# Thiamine-binding protein and a nanobody: reading an interface one mutation at a time

The target, a thiamine-binding protein from Bacillota: MMCGKNPEEHWLSCQLTFCPLGSETFLDEIEEALEIIRQSGLEYEIGSMSTIVKGPGSEVLALLERIAVTMDERGCRFSMPATLSNLCGLQ

The binder we start from, a nanobody (VHH): EVQLVESGGGVVQPGGSLRLSCVASRITVSDNTMAWYRQTPGNQRDWLATISKSGYLNYADSVKGRFTVSRDNAKNTVYLQMNSLRPEDTALYYCRDWLGDYWGQGTLVTVSS

## The site

Residues are numbered sequentially along each chain, so antibody numbering schemes don't apply. Every structure here is a computed model, and every verdict on binding is a forecast, not a laboratory result.

What does the nanobody face? On the target, helix residues I36, R38, Q39, S40, E59, A62, L63 and R66, the loop residues G41 and L42, and the strand residues W11, E43 and P56. It is a mixed surface: some greasy patches, an acid at E59, a base at R66, and exposed backbone.

How does the starting binder meet it? In the framework, Y37 hydrogen-bonds to Q39, and W47 lies against R38 and Q39. In CDR2, T50, S52, S54 and N58 make polar contacts, K53 rests on E59, and Y56 sits against W11 and P56. In CDR3, W98 covers I36, Q39, S40, L63 and R66, while R96 sits close to R66, like charge near like charge. This design is our first incumbent.

## CDR2 over G41, P56 and E59

Characterise the effect of S54→G, N58→Y and D101→Y on binding to the target. S54 hydrogen-bonds to E59 through both side chain and backbone. N58 bonds to the backbone of R38 and touches G41. D101, in CDR3, only grazes R66.

Prediction: binding suffers, and the incumbent stays. The model settles on no reliable placement for the variant, so there are no new contacts to read. Losing the S54 hydroxyl may contribute, but three mutations came together and none can be singled out.

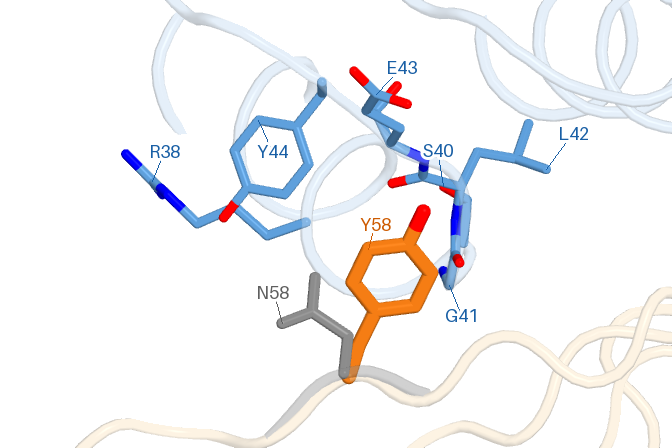
N58→Y, laid onto the earlier design's pose, near R38, G41 and L42; old side chain gray, new one orange, target residues blue. Here and below, any dashes link polar atoms that lie close in one sampled model; a bond that most other predictions lack is treated as absent in the text.

What's the binding verdict on Y56→F, L99→F and D101→P? Y56 contacts W11 and P56, L99 lightly brushes A62 and R66, and D101 grazes R66.

Prediction: weaker binding; the incumbent holds. Again the modelled pose is too uncertain to interpret. The contacts don't tell us which of the three mutations matters.

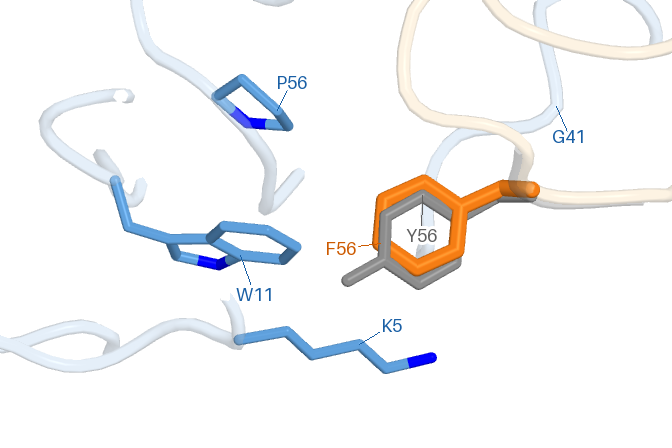
Y56→F near the target's W11, G41 and P56.

How is the thermodynamic favourability of binding affected by Y56→M alone? The tyrosine being replaced lies against W11 and P56.

Prediction: it goes up, and M56 is carried forward. The methionine keeps W11, gives up P56 and reaches L42 and E43, while W98 loses L63. A plausible reason is that a long, nonpolar side chain suits W11 and L42.

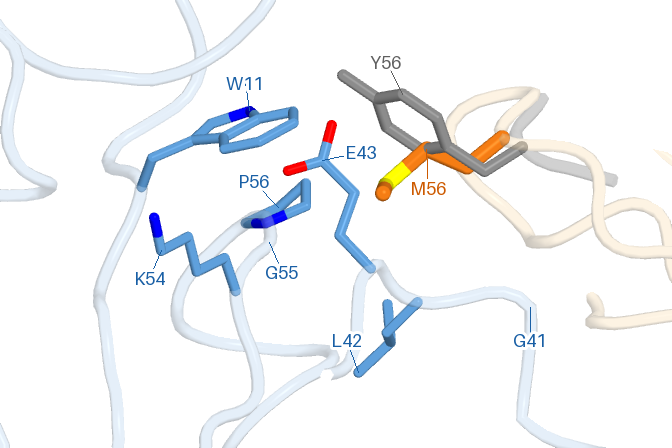
Y56→M beside the target's W11, L42, E43 and P56.

How does the S52→W variant stack up against the incumbent on binding? S52 is a small residue that touches G41 and hydrogen-bonds to E59.

Prediction: far behind it, so S52 remains. No dependable pose emerges. Tryptophan is much larger than serine and lacks its hydroxyl, so both crowding and the lost polar group are likely suspects.

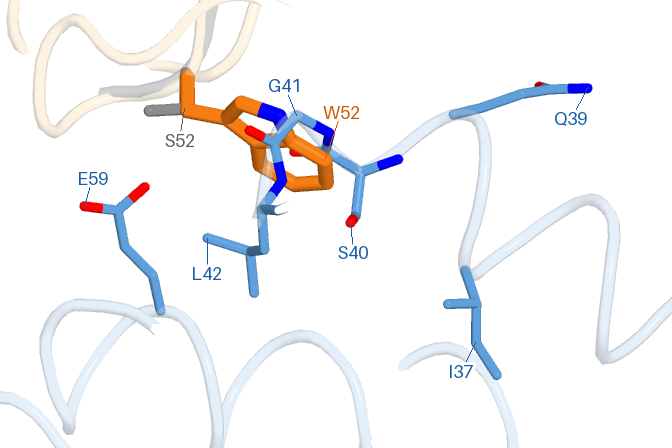
S52→W, laid onto the earlier design's pose, near Q39, G41, L42 and E59.

Characterise the effect of S54→V on binding. In the incumbent, S54 touches P56 and hydrogen-bonds to E59 through side chain and backbone alike.

Prediction: binding suffers badly, and S54 stays. The model offers no trustworthy arrangement. Valine cannot make a side-chain hydrogen bond, which probably leaves the acid E59 poorly served.

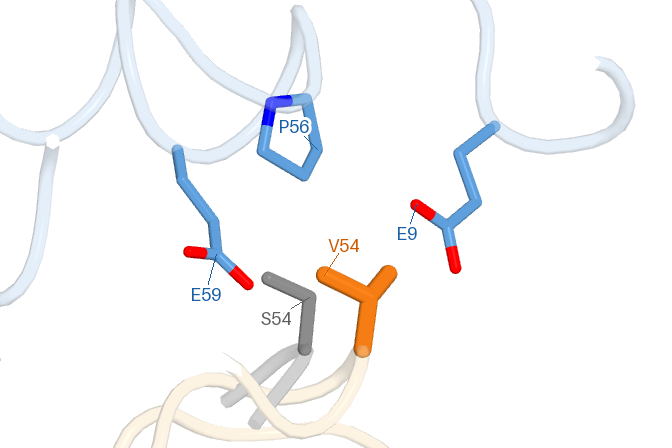
S54→V near the target's E9, P56 and E59.

What's the binding verdict on N58→S? N58 now touches G41, and its side chain hydrogen-bonds to the backbone of L42.

Prediction: much weaker binding; N58 is kept. The pose is again unresolved. Serine is also polar but shorter, so it may not reach the same partner, though the model gives no contacts to confirm that.

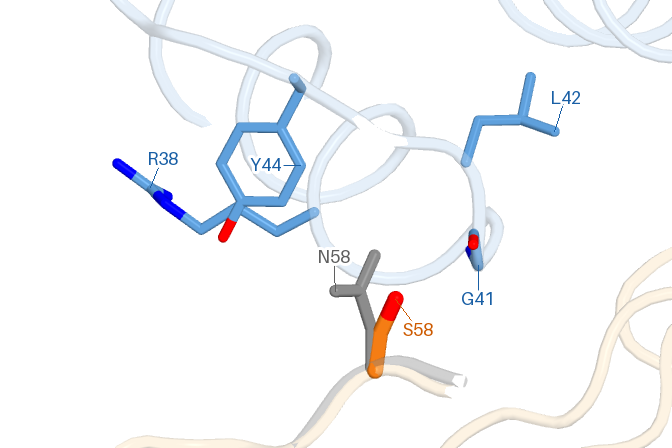
N58→S, laid onto the earlier design's pose, near R38, G41 and L42.

## CDR3 beside R66

How is the thermodynamic favourability of binding affected by R96→I? R96 sits near R66, two positive charges side by side, which looks like a liability.

Prediction: it goes down, and R96 stays. I96 finds no steady partner on the target, and contacts disappear elsewhere: W47 with R38, T50 with Q39, M56 with E43. Simple charge repulsion would have suggested the opposite, and these contacts don't show why the arginine is preferred.

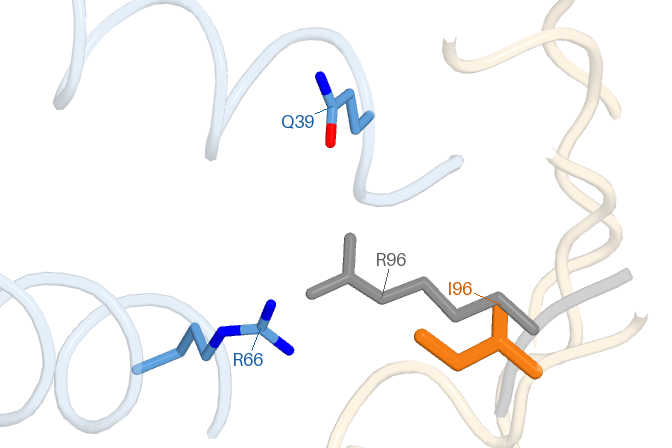
R96→I near the target's Q39 and R66.

## The serines facing E59

How does S54→A stack up against the incumbent? This mutation removes little more than the hydroxyl from a residue that touches P56 and bonds to E59 twice over.

Prediction: behind it, so the serine remains. A54 keeps P56 and the backbone hydrogen bond to E59 but loses the side-chain one; N58 also loses G41 and its bond to L42. The missing hydroxyl is the likeliest cause.

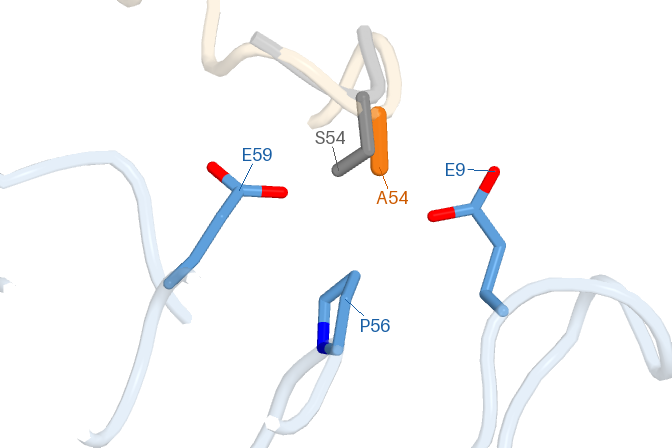
S54→A near the target's E9, P56 and E59.

Characterise the effect of S52→G on binding. S52 contacts G41 and hydrogen-bonds to E59.

Prediction: binding suffers, and S52 stays. G52 has only faint contact with G41 and E59. Glycine has no side chain with which to replace the hydrogen bond, which probably accounts for the loss.

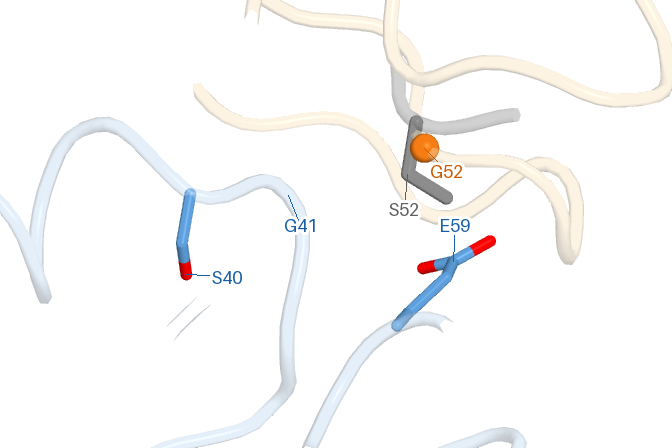
S52→G near the target's S40, G41 and E59.

## CDR1 and CDR3 around S40, L42 and R66

What's the binding verdict on T33→V, W98→G and L99→V together? T33, in CDR1, makes only slight contact with S40 and E59. W98 covers I36, Q39, S40 and R66, and L99 leans on R66.

Prediction: much weaker binding; none of the three is adopted. No firm pose results. Swapping a large aromatic for glycine strips away a broad surface, a likely contributor, but the trio cannot be untangled.

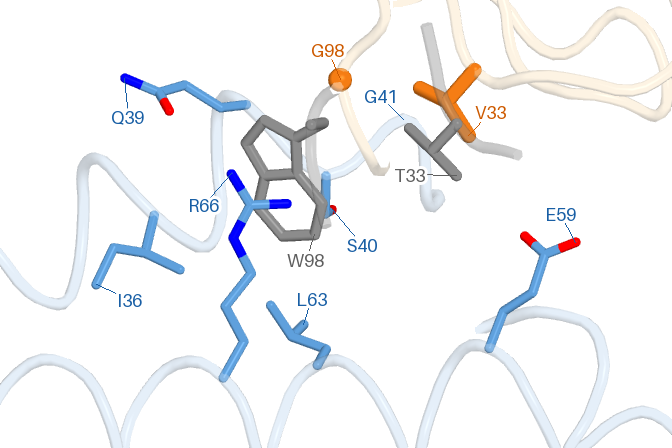
W98→G and T33→V near the target's I36, Q39, S40, E59 and R66.

How is the thermodynamic favourability of binding affected by T33→F, K53→P and G100→R? T33 makes slight contact with S40 and E59, K53 rests on E59 with a backbone hydrogen bond to it, and G100 has no steady partner.

Prediction: it goes up, and all three mutations are carried forward. F33 now covers S40, L42 and E59. P53 keeps E59 without the hydrogen bond, and R100 still has no steady partner. W98 regains L63 and bonds to Q39, while W47, S52 and N58 each lose a contact. The larger aromatic surface of F33 is a plausible source of the gain, though this variant alone can't prove it.

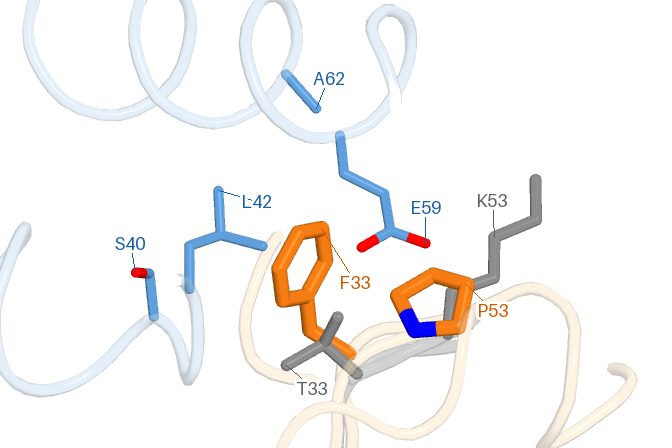
T33→F and K53→P near the target's S40, L42, E59 and A62.

How does the variant with F33→Y, N58→F and L99→R stack up against this new incumbent? F33 covers S40, L42 and E59, N58 hydrogen-bonds to the backbone of R38, and L99 touches A62 and R66.

Prediction: far behind it; the incumbent is unchanged. The pose can't be relied on. L99→R adds positive charge beside R66, which may hurt, but the other two mutations share the blame.

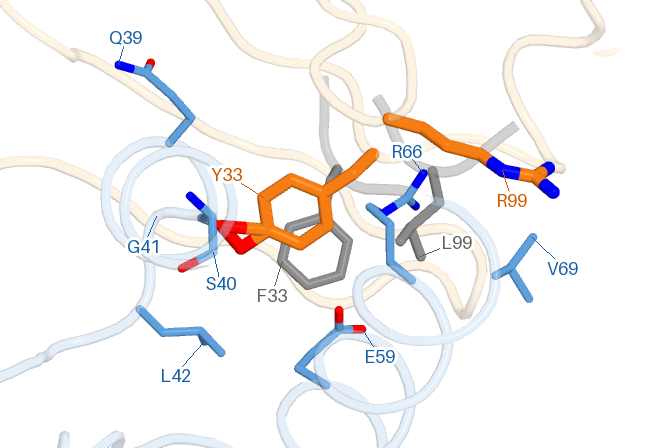
F33→Y and L99→R near the target's S40, L42, E59 and R66.

Characterise the effect of S54→D, N58→R and W98→P on binding. S54 bonds to E59, N58 to the backbone of R38, and W98 spans I36, Q39, S40, L63 and R66.

Prediction: binding suffers severely, and all three original residues stay. The model finds no convincing placement. Aspartate would set a negative charge against E59, one possible problem among three.

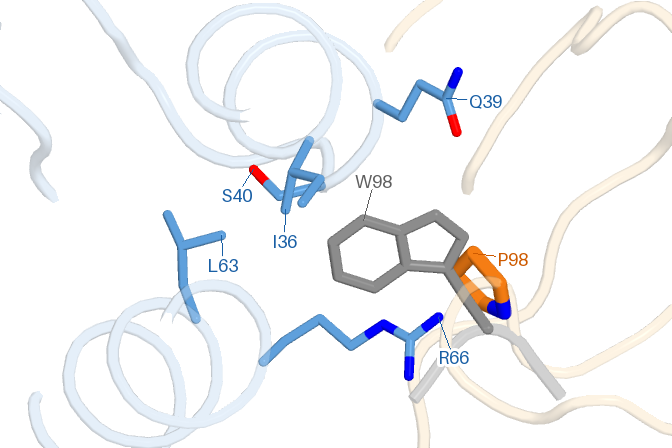
W98→P, laid onto the earlier design's pose, near I36, Q39, S40, L63 and R66.

What's the binding verdict on F33→T, which restores the starting residue at that position alone? F33 contacts S40, L42 and E59.

Prediction: much weaker binding, so F33 remains. T33 keeps only a light touch on S40, and T50 loses S40 too. This isolates what the earlier trio could not: in this background, the phenylalanine matters a great deal, probably through its larger nonpolar surface.

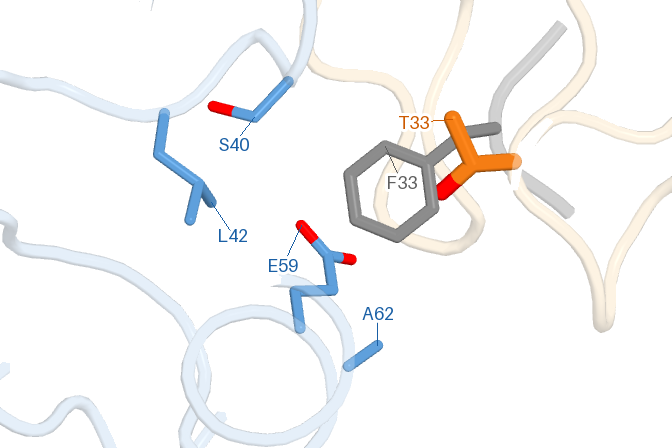
F33→T near the target's S40, L42, E59 and A62.

## CDR2 along R38, Q39 and S40

How is the thermodynamic favourability of binding affected by P53→R, M56→Y and N58→G? P53 rests on E59, M56 on W11, L42 and E43, and N58 bonds to the backbone of R38.

Prediction: it is roughly unaffected, and the incumbent stays. R53 holds E59 and adds a backbone hydrogen bond; Y56 trades L42 and E43 for E9 and P56; G58 has only slight contact with G41. Gains and losses may be cancelling, but the trio hides which is which.

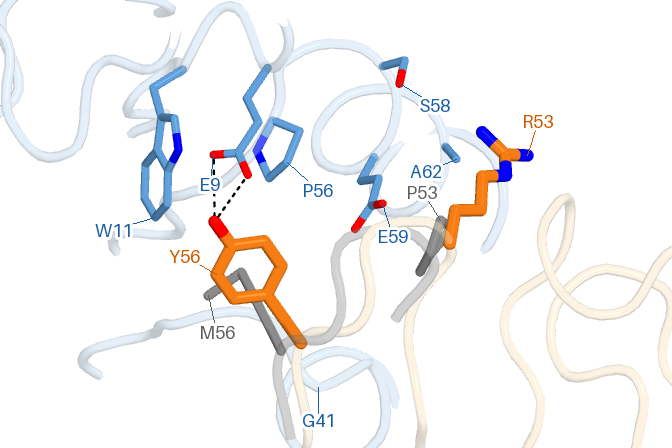
M56→Y and P53→R near the target's E9, W11, P56 and E59.

How does N58→G, taken by itself, stack up against the same incumbent? N58 hydrogen-bonds to the backbone of R38.

Prediction: far ahead of it, and G58 is carried forward. Yet the contacts thin out: G58 barely reaches G41, W98 loses L63 and L99 loses A62. The contact list doesn't explain the gain. Set beside the previous variant, it suggests that R53 and Y56 together carried a cost.

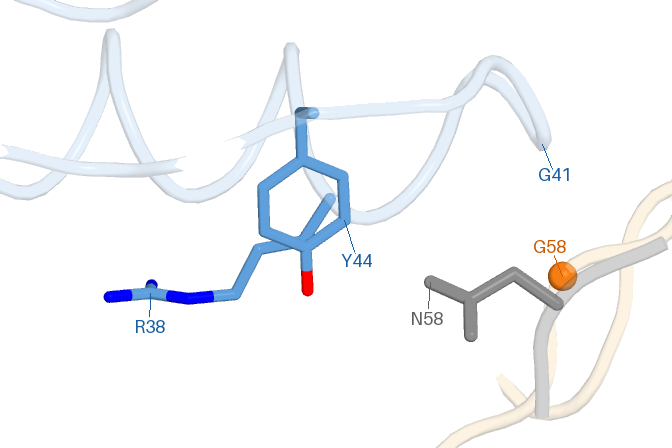
N58→G near the target's R38, G41 and Y44.

Characterise the effect of T50→N on binding. The T50 side chain hydrogen-bonds to the backbone of Q39, and the residue also touches S40.

Prediction: binding suffers, and T50 stays. N50 keeps that hydrogen bond but swaps S40 for Q39. Elsewhere L99 gains A62, while Y37 loses its bond to Q39 and M56 loses E43. Asparagine's larger size may disturb a close fit.

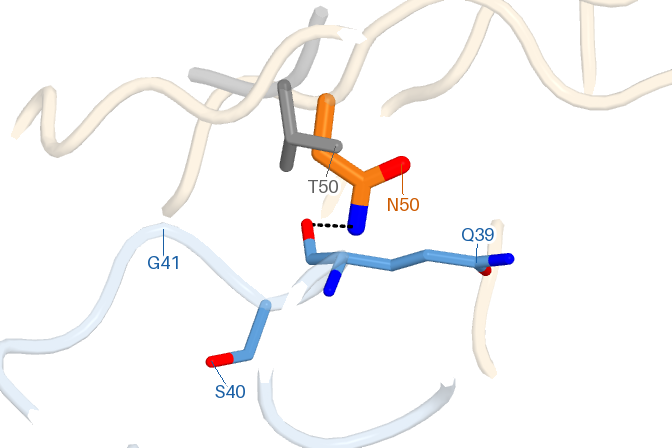
T50→N near the target's Q39, S40 and G41.

What's the binding verdict on T50→S, P53→W and M56→Y? T50 bonds to the backbone of Q39, P53 rests on E59, and M56 meets W11, L42 and E43.

Prediction: much weaker binding; the incumbent stands. No pose is secure enough to read. The bulk of W53 may be a burden, but nothing here separates the three mutations.

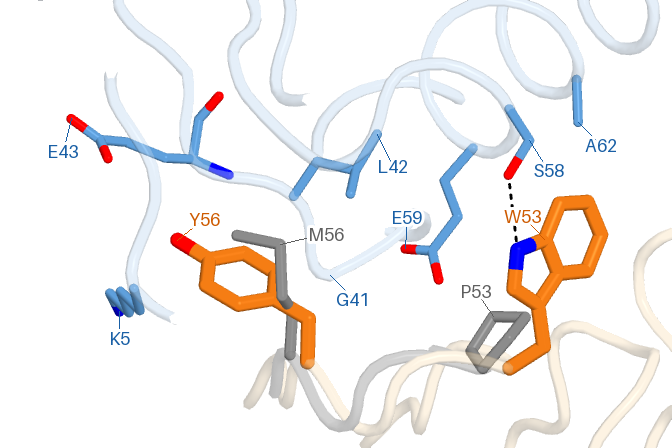
M56→Y and P53→W near the target's L42, E43, S58 and E59.

## CDR1 over L42

How is the thermodynamic favourability of binding affected by F33→H? F33 covers S40, L42 and E59.

Prediction: it goes down, and F33 stays. H33 keeps E59 but loses S40 and L42. Histidine is aromatic too, but smaller and more polar, so it probably suits L42 less well.

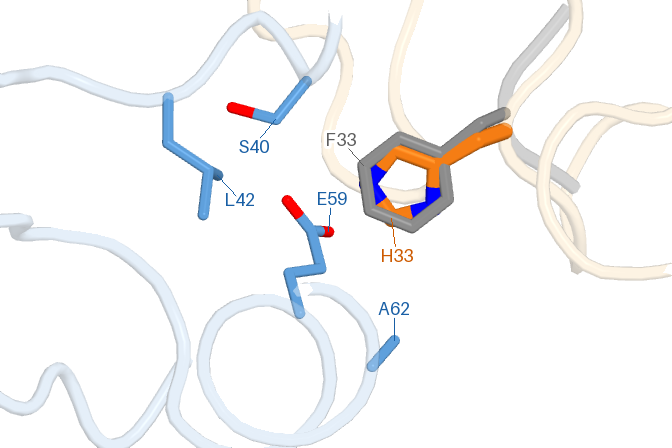
F33→H near the target's S40, L42, E59 and A62.

## The whole interface

The best design overall is the one with G58. It carries T33→F, K53→P, Y56→M, N58→G and G100→R, and is predicted to bind far better than the starting design: EVQLVESGGGVVQPGGSLRLSCVASRITVSDNFMAWYRQTPGNQRDWLATISPSGMLGYADSVKGRFTVSRDNAKNTVYLQMNSLRPEDTALYYCRDWLRDYWGQGTLVTVSS

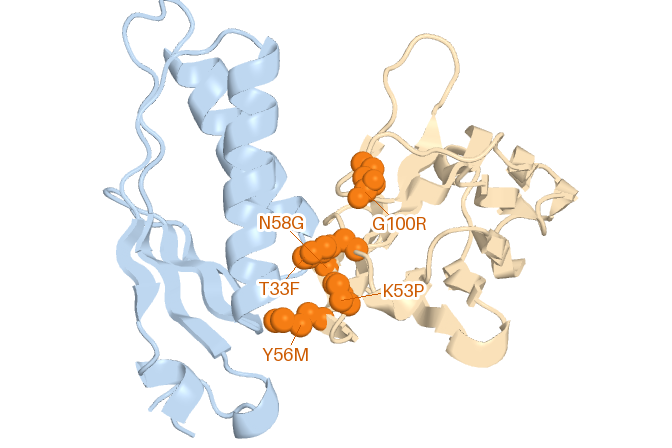
The whole final complex, target pale blue and binder pale orange, with side chains that differ from the start as orange spheres.

## What this target wants from a binder

What do the predictions favor? At position 33, a large nonpolar aromatic over S40, L42 and E59: phenylalanine outranks threonine and histidine when each is tested alone. At 56, methionine against W11, L42 and E43 beats tyrosine in the one clean comparison.

Facing E59, they favor small hydroxyl side chains. S52 and S54 should stay serine; every replacement tried scores worse, although glycine and aspartate at 54 were tested only in company. At 50, threonine is preferred to asparagine, and serine there remains unisolated.

Position 58 teaches caution. Glycine is strongly favored in the later background despite making little contact, while serine did badly in an earlier one. Counting contacts would have missed this.

In CDR3, the predictions favor keeping R96, despite its closeness to R66. W98 has the broadest contacts, and both variants that lose it fare much worse, but always alongside other mutations. L99 and D101 are likewise best left alone, on equally entangled evidence. The separate contributions of P53 and R100 are unknown.

What to avoid, then? Bulk at 52, loss of the hydroxyl at 52 or 54, and small or more polar replacements for F33. Whether any of these designs truly binds remains a question for experiment.